Substitutions in a minibinder against bacterial 7,8-dihydroneopterin aldolase

The target was bacterial 7,8-dihydroneopterin aldolase.

Target sequence: MGQDKIILAGLEFYGFHGNHPAEQQLGQPFIVDLELYLDLEPAGRTDALEATVNYGQVYRLVQEIVTGRPYKLLEALAAAISDGILAGFPVDEVLVRVKKPRAPLPGSFDYAAVEIRRRRKE

Starting binder sequence: SEAESFQKLLEPVIKQFPGEYKKFMSINNQIIDANDEYNATKSKRRKAEADQRMADLRVERAGVKAIIARMAAKILAMTPELARLQAEEAARQ

Predicted structure:
């Protein structure tokens, strides 16, 4: 398992995920960051499009999941995204970070986020 | 109630916001399609047409993005107060 990865950062969607009634009623933006782990040496050597991952198709998959059914927990949303990517693309491992701006929590911070890492299994 | 009055202030934004986000996502999908066409064709003319289409779509996307950014800021500023008012109302029952 190498360290090679593709980074897709700042994928923005509007969703109704959350445990609070206000979040479920009003909705809010969600930001998804991805790291897709796969061997990039063949793509670097050949300059062949088929040796890498189509970023547009990844975006569409994430869009379908984030704008589909609502989840109460960001952990569940992140897991759904991870499962979809591993099932749909030839990557060995994925990191998924879901950011929720200004979560309704006490204190002051810019966002709350869940970050998970999952490996493909046979 | 206080929660109902507050929610009424948000109603115009709540009604418009999903439609503007649908535009944003549609533009993103059209950019993806144009990029796929650019990569699939060997024609210099079709590549130039795809490039121009992507450039036009990016201008349109910037306009929609500015609109949804303003709406999102309003919702995010008001959501914690609505949550607080709803919790207070529930506690009185």
């Amino acid at each position: 398992m190498g360290q090679d990865k593709i980074i897709l950062a700042g994928l923005e969607f509007y969703g109704f995920h959350g445990n609070h009634p206000a979040e479920q009623q009003l909705g809010q933006p969600f930001i998804v960051d991805l790291e897709l782990y796969l061997d990039l040496e063949p793509a670097g050597r050949t300059d062949a499009l088929e040796a890498t991952v189509n970023y547009g198709q990844v975006y569409r998959l994430v869009q379908e999941i984030v704008t589909g059914r609502p989840y109460k927990l960001l952990e569940a949303l992140a897991a759904a995204i991870s499962d979809g990517i591993l099932a749909g693309f030839p990557v060995d491992e994925v990191l998924v970070r879901v950011k929720k701006p200004r979560a309704p929590l006490p204190g002051s911070f810019d966002y709350a986020a869940v970050e998970i890492r999952r490996r493909r299994k046979e | 109630s206080e929660a109902e009055s507050f929610q009424k202030l948000l109603e115009p934004v709540i009604k418009q916001f999903p439609g503007e986000y649908k535009k944003f996502m549609s533009i993103n999908n059209q950019i993806i399609d144009a990029n796929d066409e650019y990569n699939a064709t060997k024609s210099k003319r079709r590549k130039a047409e795809a490039d121009q289409r992507m450039a036009d779509l990016r201008v349109e996307r910037a306009g929609v993005k500015a609109i949804i950014a303003r709406m999102a800021a309003k919702i995010l500023a008001m959501t914690p107060e609505l949550a607080r008012l709803q919790a207070e109302e529930a506690a009185r029952q």

All structures and binding outcomes described here were predicted by computation, and none was measured.

Round 1 changed proline 18 to tyrosine in the binder's first helix, where the proline had made no consistent contact with the target. The variant was a better predicted binder than the start and became the running best. Tyr18 rested against target Tyr14 and Phe16, while binder Tyr21 lost its packing with target Glu12. The gain may have come from the new aromatic contacts or from removing proline, which lacks the backbone amide hydrogen that a regular helix uses.

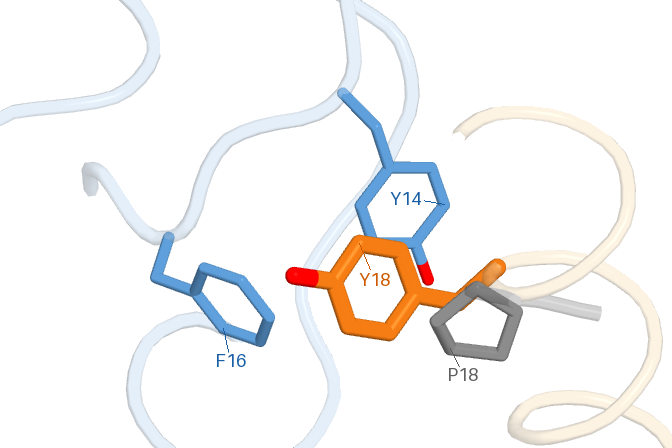
Proline 18 to tyrosine, with the old binder laid onto the new pose, the old side chain in gray, the new one in orange, and target Tyr14 and Phe16 in blue. Dashes in these pictures mark polar contacts in a single prediction; the description keeps to bonds found in a majority of the models.

Round 2 combined methionine 25 to isoleucine with asparagine 29 to glutamate, both in the first helix. Met25 had lain against target Phe13 and Thr67, and Asn29 had hydrogen-bonded to target Gln63. The pair came out far behind in the prediction and was dropped. The binder could not be placed reliably, so no new contacts could be read. A shorter, branched side chain at 25 or a charge at 29 may have fitted badly, but their effects could not be separated.

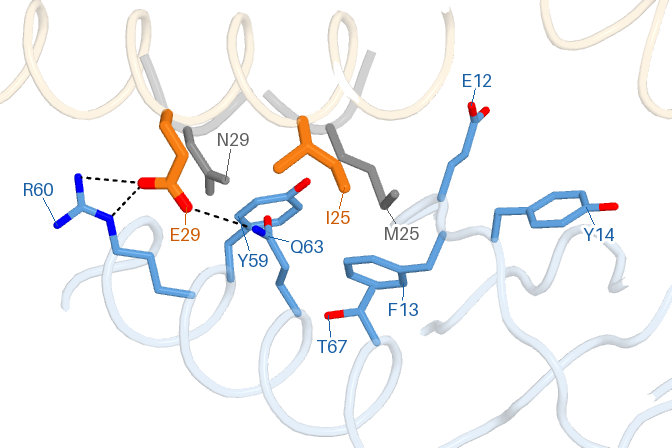
Methionine 25 to isoleucine and asparagine 29 to glutamate, with target residues including Phe13, Arg60, Gln63 and Thr67.

Round 3 changed tyrosine 18 to alanine, removing the binder ring that had met target Tyr14 and Phe16. Predicted affinity was about the same, and the running best kept Tyr18. Alanine still touched Tyr14 but no longer reached Phe16. Because so small a residue served about as well, the gain in round 1 probably owed more to the removal of proline than to the added ring.

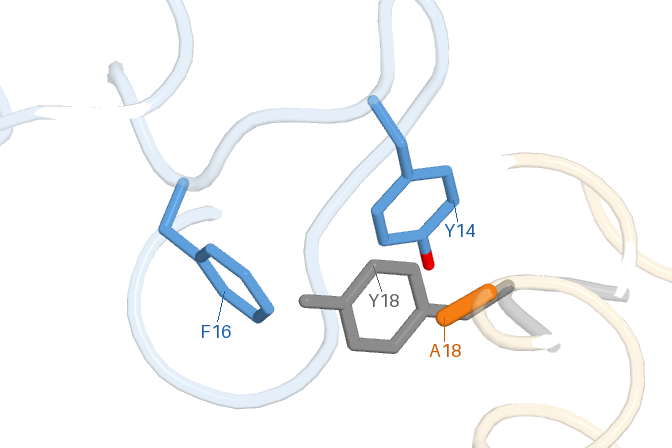
Tyrosine 18 to alanine, beside target Tyr14 and Phe16.

In round 4 the substitution was aspartate 56 to glutamate, at a site in the binder's second helix with no lasting target contact. The variant came out level in the prediction and was not kept. Glu56 also stayed clear of the target, so lengthening the side chain while preserving its charge presumably left the interface undisturbed.

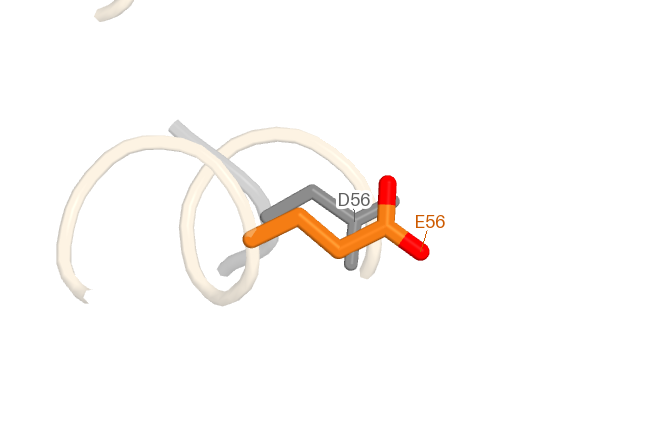
Aspartate 56 to glutamate, with no target residue near enough to be drawn.

Round 5 changed arginine 45 to glutamate, reversing the charge of another second-helix residue that had not engaged the target. This was expected to leave affinity essentially unchanged, and Arg45 stayed. The glutamate found no partner on the target either, and probably lay too far away for its charge to matter.

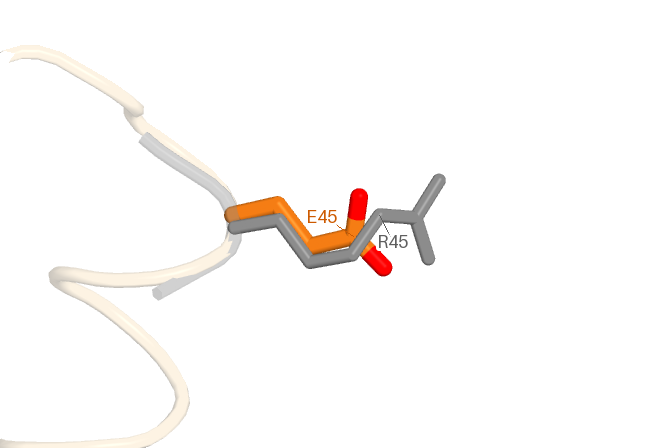
Arginine 45 to glutamate, with no target residue within drawing distance.

Round 6 changed proline 80 to valine, further along the second helix, where the proline had no regular contact with the target. The substitution was expected to enhance affinity and joined Tyr18 in the running best. Val80 made no regular contact either, but the binder shifted on the target, and its Tyr21 again packed against target Glu12. The benefit therefore seemed indirect, perhaps because removing proline let the helix settle differently.

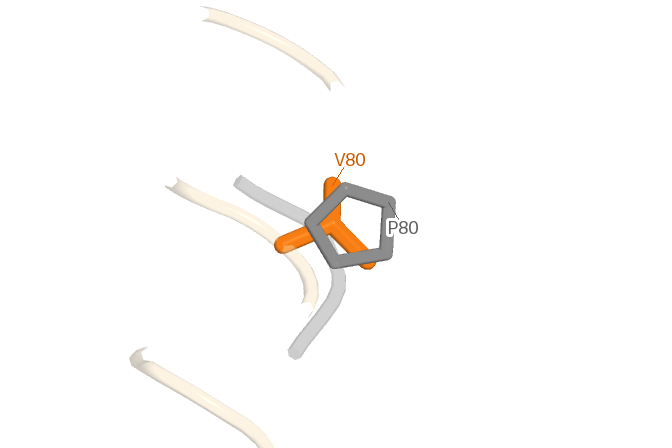
Proline 80 to valine, with no target residue close enough to appear.

Round 7 paired phenylalanine 17 to glutamate in the first helix with leucine 76 to aspartate in the second. Phe17 had packed against target Tyr14 and Pro29, whereas Leu76 had only grazed target Arg102. The variant came out ahead in the prediction, and both substitutions entered the running best. Glu17 formed a salt bridge with Arg102, while Asp76 remained at the fringe of that arginine. Binder Met25 gained contact with target Gln63, and binder Tyr21 lost its hydrogen bond and packing with target Glu12. The new charge pair was a plausible source of the gain, although this round could not divide the credit between the two substitutions.

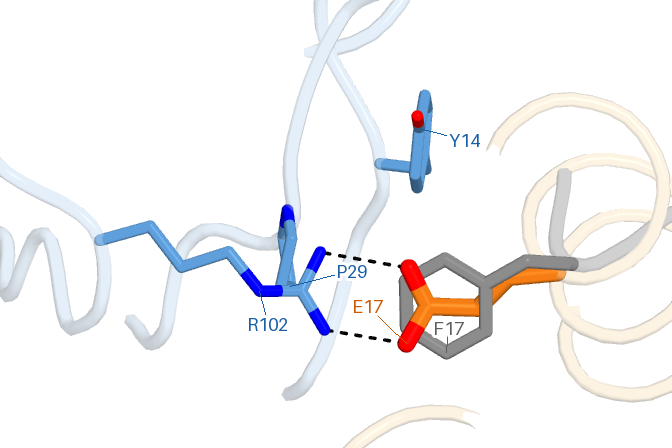
Phenylalanine 17 to glutamate, with target Tyr14, Pro29 and Arg102.

Round 8 changed isoleucine 14 to valine in the binder's first helix, shortening a side chain that had leaned on target Leu26. The result was a comparable predicted binder, and Ile14 was retained. Val14 only brushed target Tyr14, Leu26 and Gly27, which suggested that the closer packing of isoleucine contributed little.

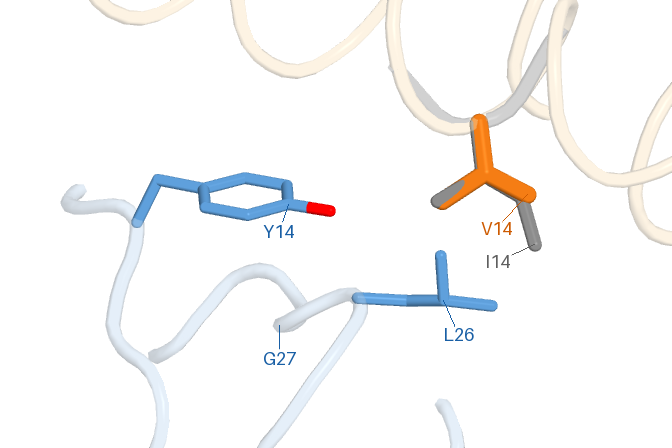
Isoleucine 14 to valine, near target Tyr14, Leu26 and Gly27.

Round 9 made two first-helix substitutions, tyrosine 18 to histidine and phenylalanine 24 to leucine. Tyr18 had contacted target Tyr14 and Phe16, and Phe24 had contacted target Glu12. The prediction scarcely distinguished the variant from the running best, and neither change was carried forward. His18 and Leu24 kept the same partners, and binder Asn29 gained a hydrogen bond to target Arg60. The smaller side chains apparently covered these surfaces adequately, in keeping with the earlier tolerance of alanine at 18.

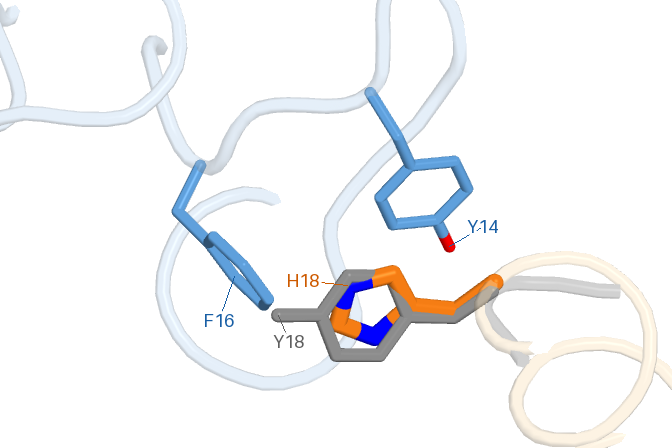
Tyrosine 18 to histidine, beside target Tyr14 and Phe16.

Round 10 changed methionine 25 to tyrosine, at the first-helix position that had sat among target Phe13, Gln63 and Thr67. The variant was a poorer predicted binder, so Met25 remained. Tyr25 kept those neighbors and hydrogen-bonded to the backbone of target Tyr14. In addition, binder Tyr21 regained its packing with target Glu12, and binder Asn29 added a hydrogen bond to target Arg60. These contacts did not explain the setback. Possibly the flexible, unbranched methionine fitted this space more easily than a rigid ring.

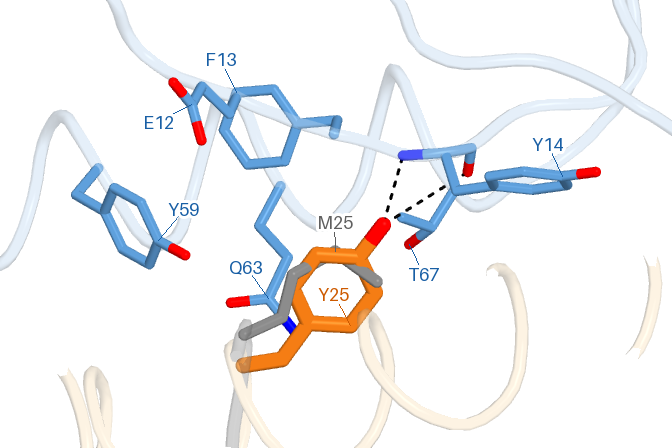
Methionine 25 to tyrosine, with target residues including Phe13, Tyr14, Gln63 and Thr67.

Round 11 changed isoleucine 32 to leucine, where the binder's first helix met Gly56, Tyr59 and Arg60 on a target helix. No appreciable change in affinity was expected, and the running best kept Ile32. Leucine occupied the same patch, and binder Asp36 gained a salt bridge with target Arg60. Meanwhile, binder Met25 and Asn39 lost contact with target Gln63 and Leu49, respectively, and the backbone hydrogen bond between binder Asn29 and target Arg60 disappeared. The gains and losses may have roughly cancelled.

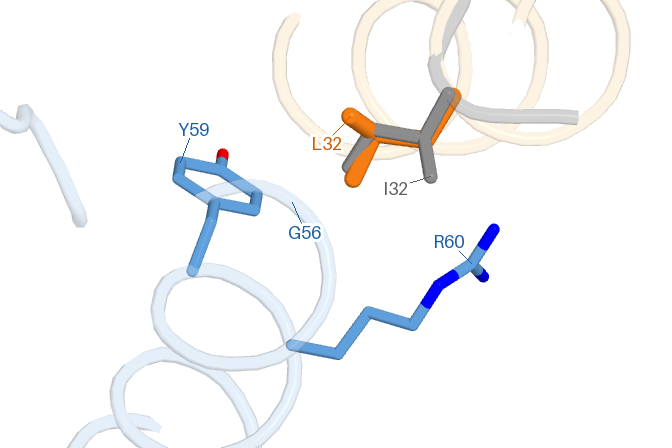
Isoleucine 32 to leucine, with target Gly56, Tyr59 and Arg60.

Round 12 combined isoleucine 14 to tryptophan in the first helix with lysine 65 to asparagine in the second. Ile14 had touched target Leu26, and Lys65 had formed a salt bridge with target Glu12. Together the substitutions were expected to reduce affinity greatly, and both were discarded. Trp14 still reached Leu26, but Asn65 had no stable partner on the target. Loss of the charge pair, the bulk of tryptophan, or both could have been responsible, since neither substitution was examined alone.

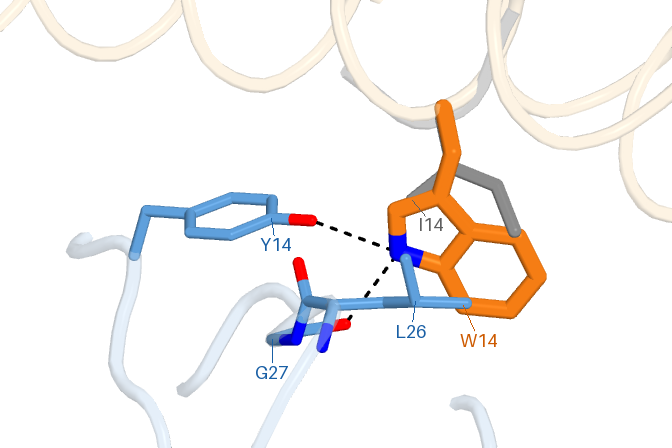
Isoleucine 14 to tryptophan, near target Tyr14, Leu26 and Gly27.

In round 13 the substitution was glutamate 11 to aspartate, at a first-helix residue that had rested on target Leu26. The variant came out about even in the prediction and was not adopted. Asp11 maintained that contact, and binder Lys15 also settled against Leu26. As leucine offers no partner for a charge, the length of the neighboring acidic side chain probably mattered little.

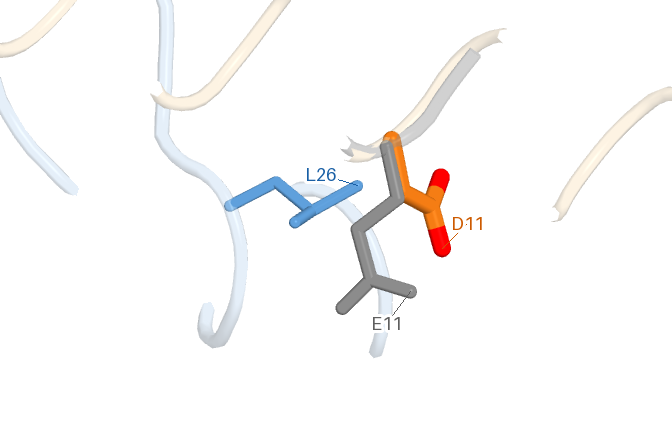
Glutamate 11 to aspartate, beside target Leu26.

Round 14 changed lysine 15 to asparagine in the first helix. In the running best, this lysine had made only glancing contact with target Leu26. Predicted binding was much as before, and Lys15 was kept. Asn15 was similarly peripheral to Leu26, suggesting that neither the length nor the positive charge of lysine was needed there.

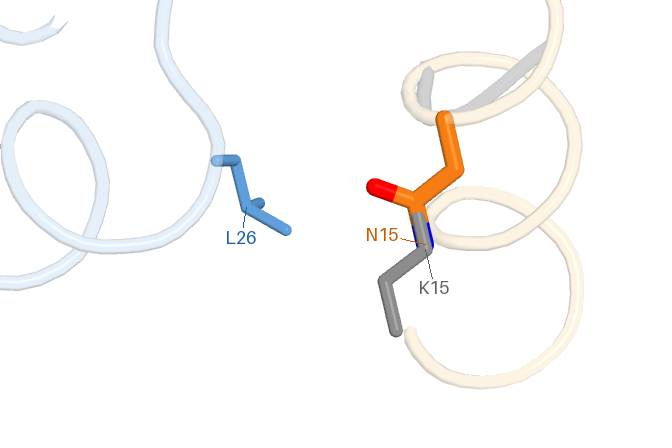
Lysine 15 to asparagine, beside target Leu26.

Round 15 changed glutamate 17 to tyrosine, at the first-helix position that had formed a salt bridge with target Arg102. The variant came out behind in the prediction, and Glu17 stayed. Tyr17 lay against target Tyr14, Pro29 and Arg102, and binder Asp76 took up a salt bridge with that arginine. Binder Tyr21 gained a hydrogen bond to target Glu12 but left target Phe13, while binder Met25 and Ile75 lost contact with target Gln63 and Arg102, respectively. Together with round 7, this suggested that an acid suited position 17 better than an aromatic ring, and that a bridge from Asp76 did not make up the difference.

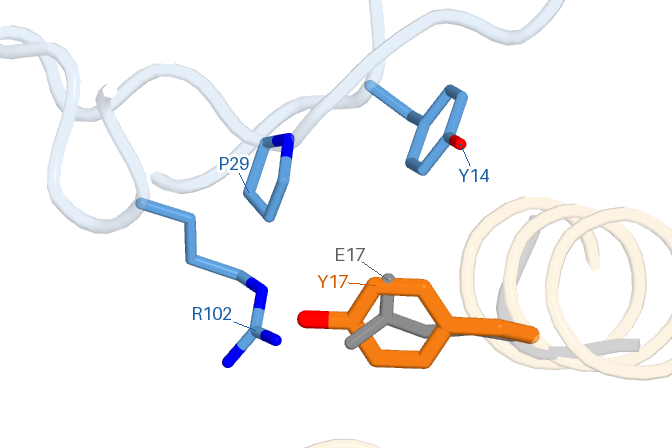
Glutamate 17 to tyrosine, with target Tyr14, Pro29 and Arg102.

Round 16 paired isoleucine 32 to leucine with aspartate 33 to asparagine in the first helix. Ile32 had covered target Gly56, Tyr59 and Arg60, and Asp33 had formed a salt bridge with the same arginine. The variant was a similar predicted binder, leaving the running best unchanged. Leu32 kept the packing partners, Asn33 hydrogen-bonded to Arg60, and binder Asp36 again formed a salt bridge with it. Binder Met25 lost contact with target Gln63, and binder Asn29 lost its hydrogen bonds with target Arg60 and Gln63. Asp36 may have compensated for the charge removed at 33.

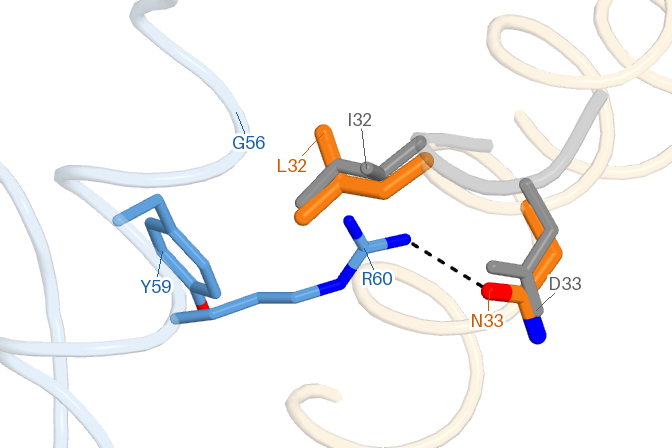
Isoleucine 32 to leucine and aspartate 33 to asparagine, with target Gly56, Tyr59 and Arg60.

Round 17 changed phenylalanine 24 to leucine on its own, replacing the first-helix ring that had lain against target Glu12. Expected affinity was largely unaffected, and Phe24 was retained. Leu24 made the same contact, as it had in round 9, so this site apparently did not require an aromatic side chain.

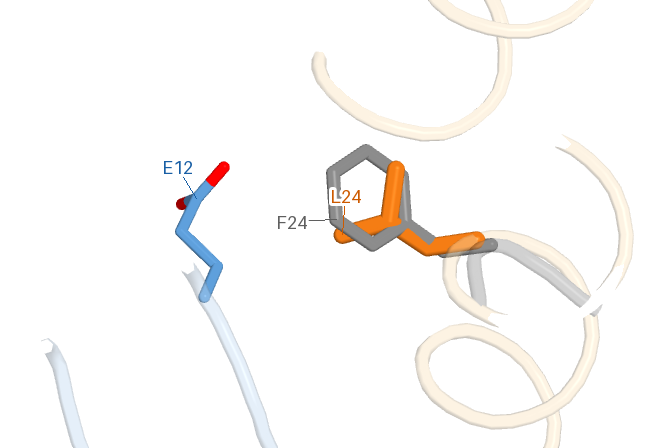
Phenylalanine 24 to leucine, beside target Glu12.

The best design overall was the one reached in round 7, a far better predicted binder than the start, with a confidently modelled interface. It carried phenylalanine 17 to glutamate, proline 18 to tyrosine, leucine 76 to aspartate and proline 80 to valine.

Final binder sequence: SEAESFQKLLEPVIKQEYGEYKKFMSINNQIIDANDEYNATKSKRRKAEADQRMADLRVERAGVKAIIARMAAKIDAMTVELARLQAEEAARQ

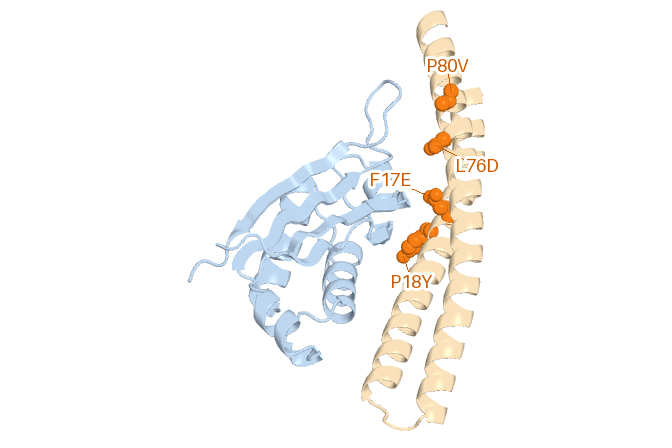
The whole final complex, with the target in pale blue, the binder in pale orange and the side chains that differ from the start as orange spheres.

Taken together, the predictions favored a binder whose first helix supplied most of the packing. Binder Tyr21 lay against target Phe13, Tyr14 and Pro29, Met25 against target Phe13, Gln63 and Thr67, and Ile32 against target Gly56, Tyr59 and Arg60. Flexible methionine was preferred at 25, while either isoleucine or leucine served at 32. Binder Asn28 and Asn29 added hydrogen bonds to the target helix, although Asn28, like Tyr21, was never varied. Around this center, the favored design matched the target's charges, with Glu17 opposite target Arg102, Lys65 opposite target Glu12, and an aspartate within reach of target Arg60.

The predictions also favored replacing the helical prolines at binder positions 18 and 80, with tyrosine, histidine or alanine serving at 18 and valine at 80. They were largely indifferent to modestly smaller side chains at 11, 14, 15 and 24, and to the changes away from the interface at 45 and 56. They argued against tyrosine at 17 or 25, and most strongly against two combinations, isoleucine at 25 with glutamate at 29, and tryptophan at 14 with asparagine at 65.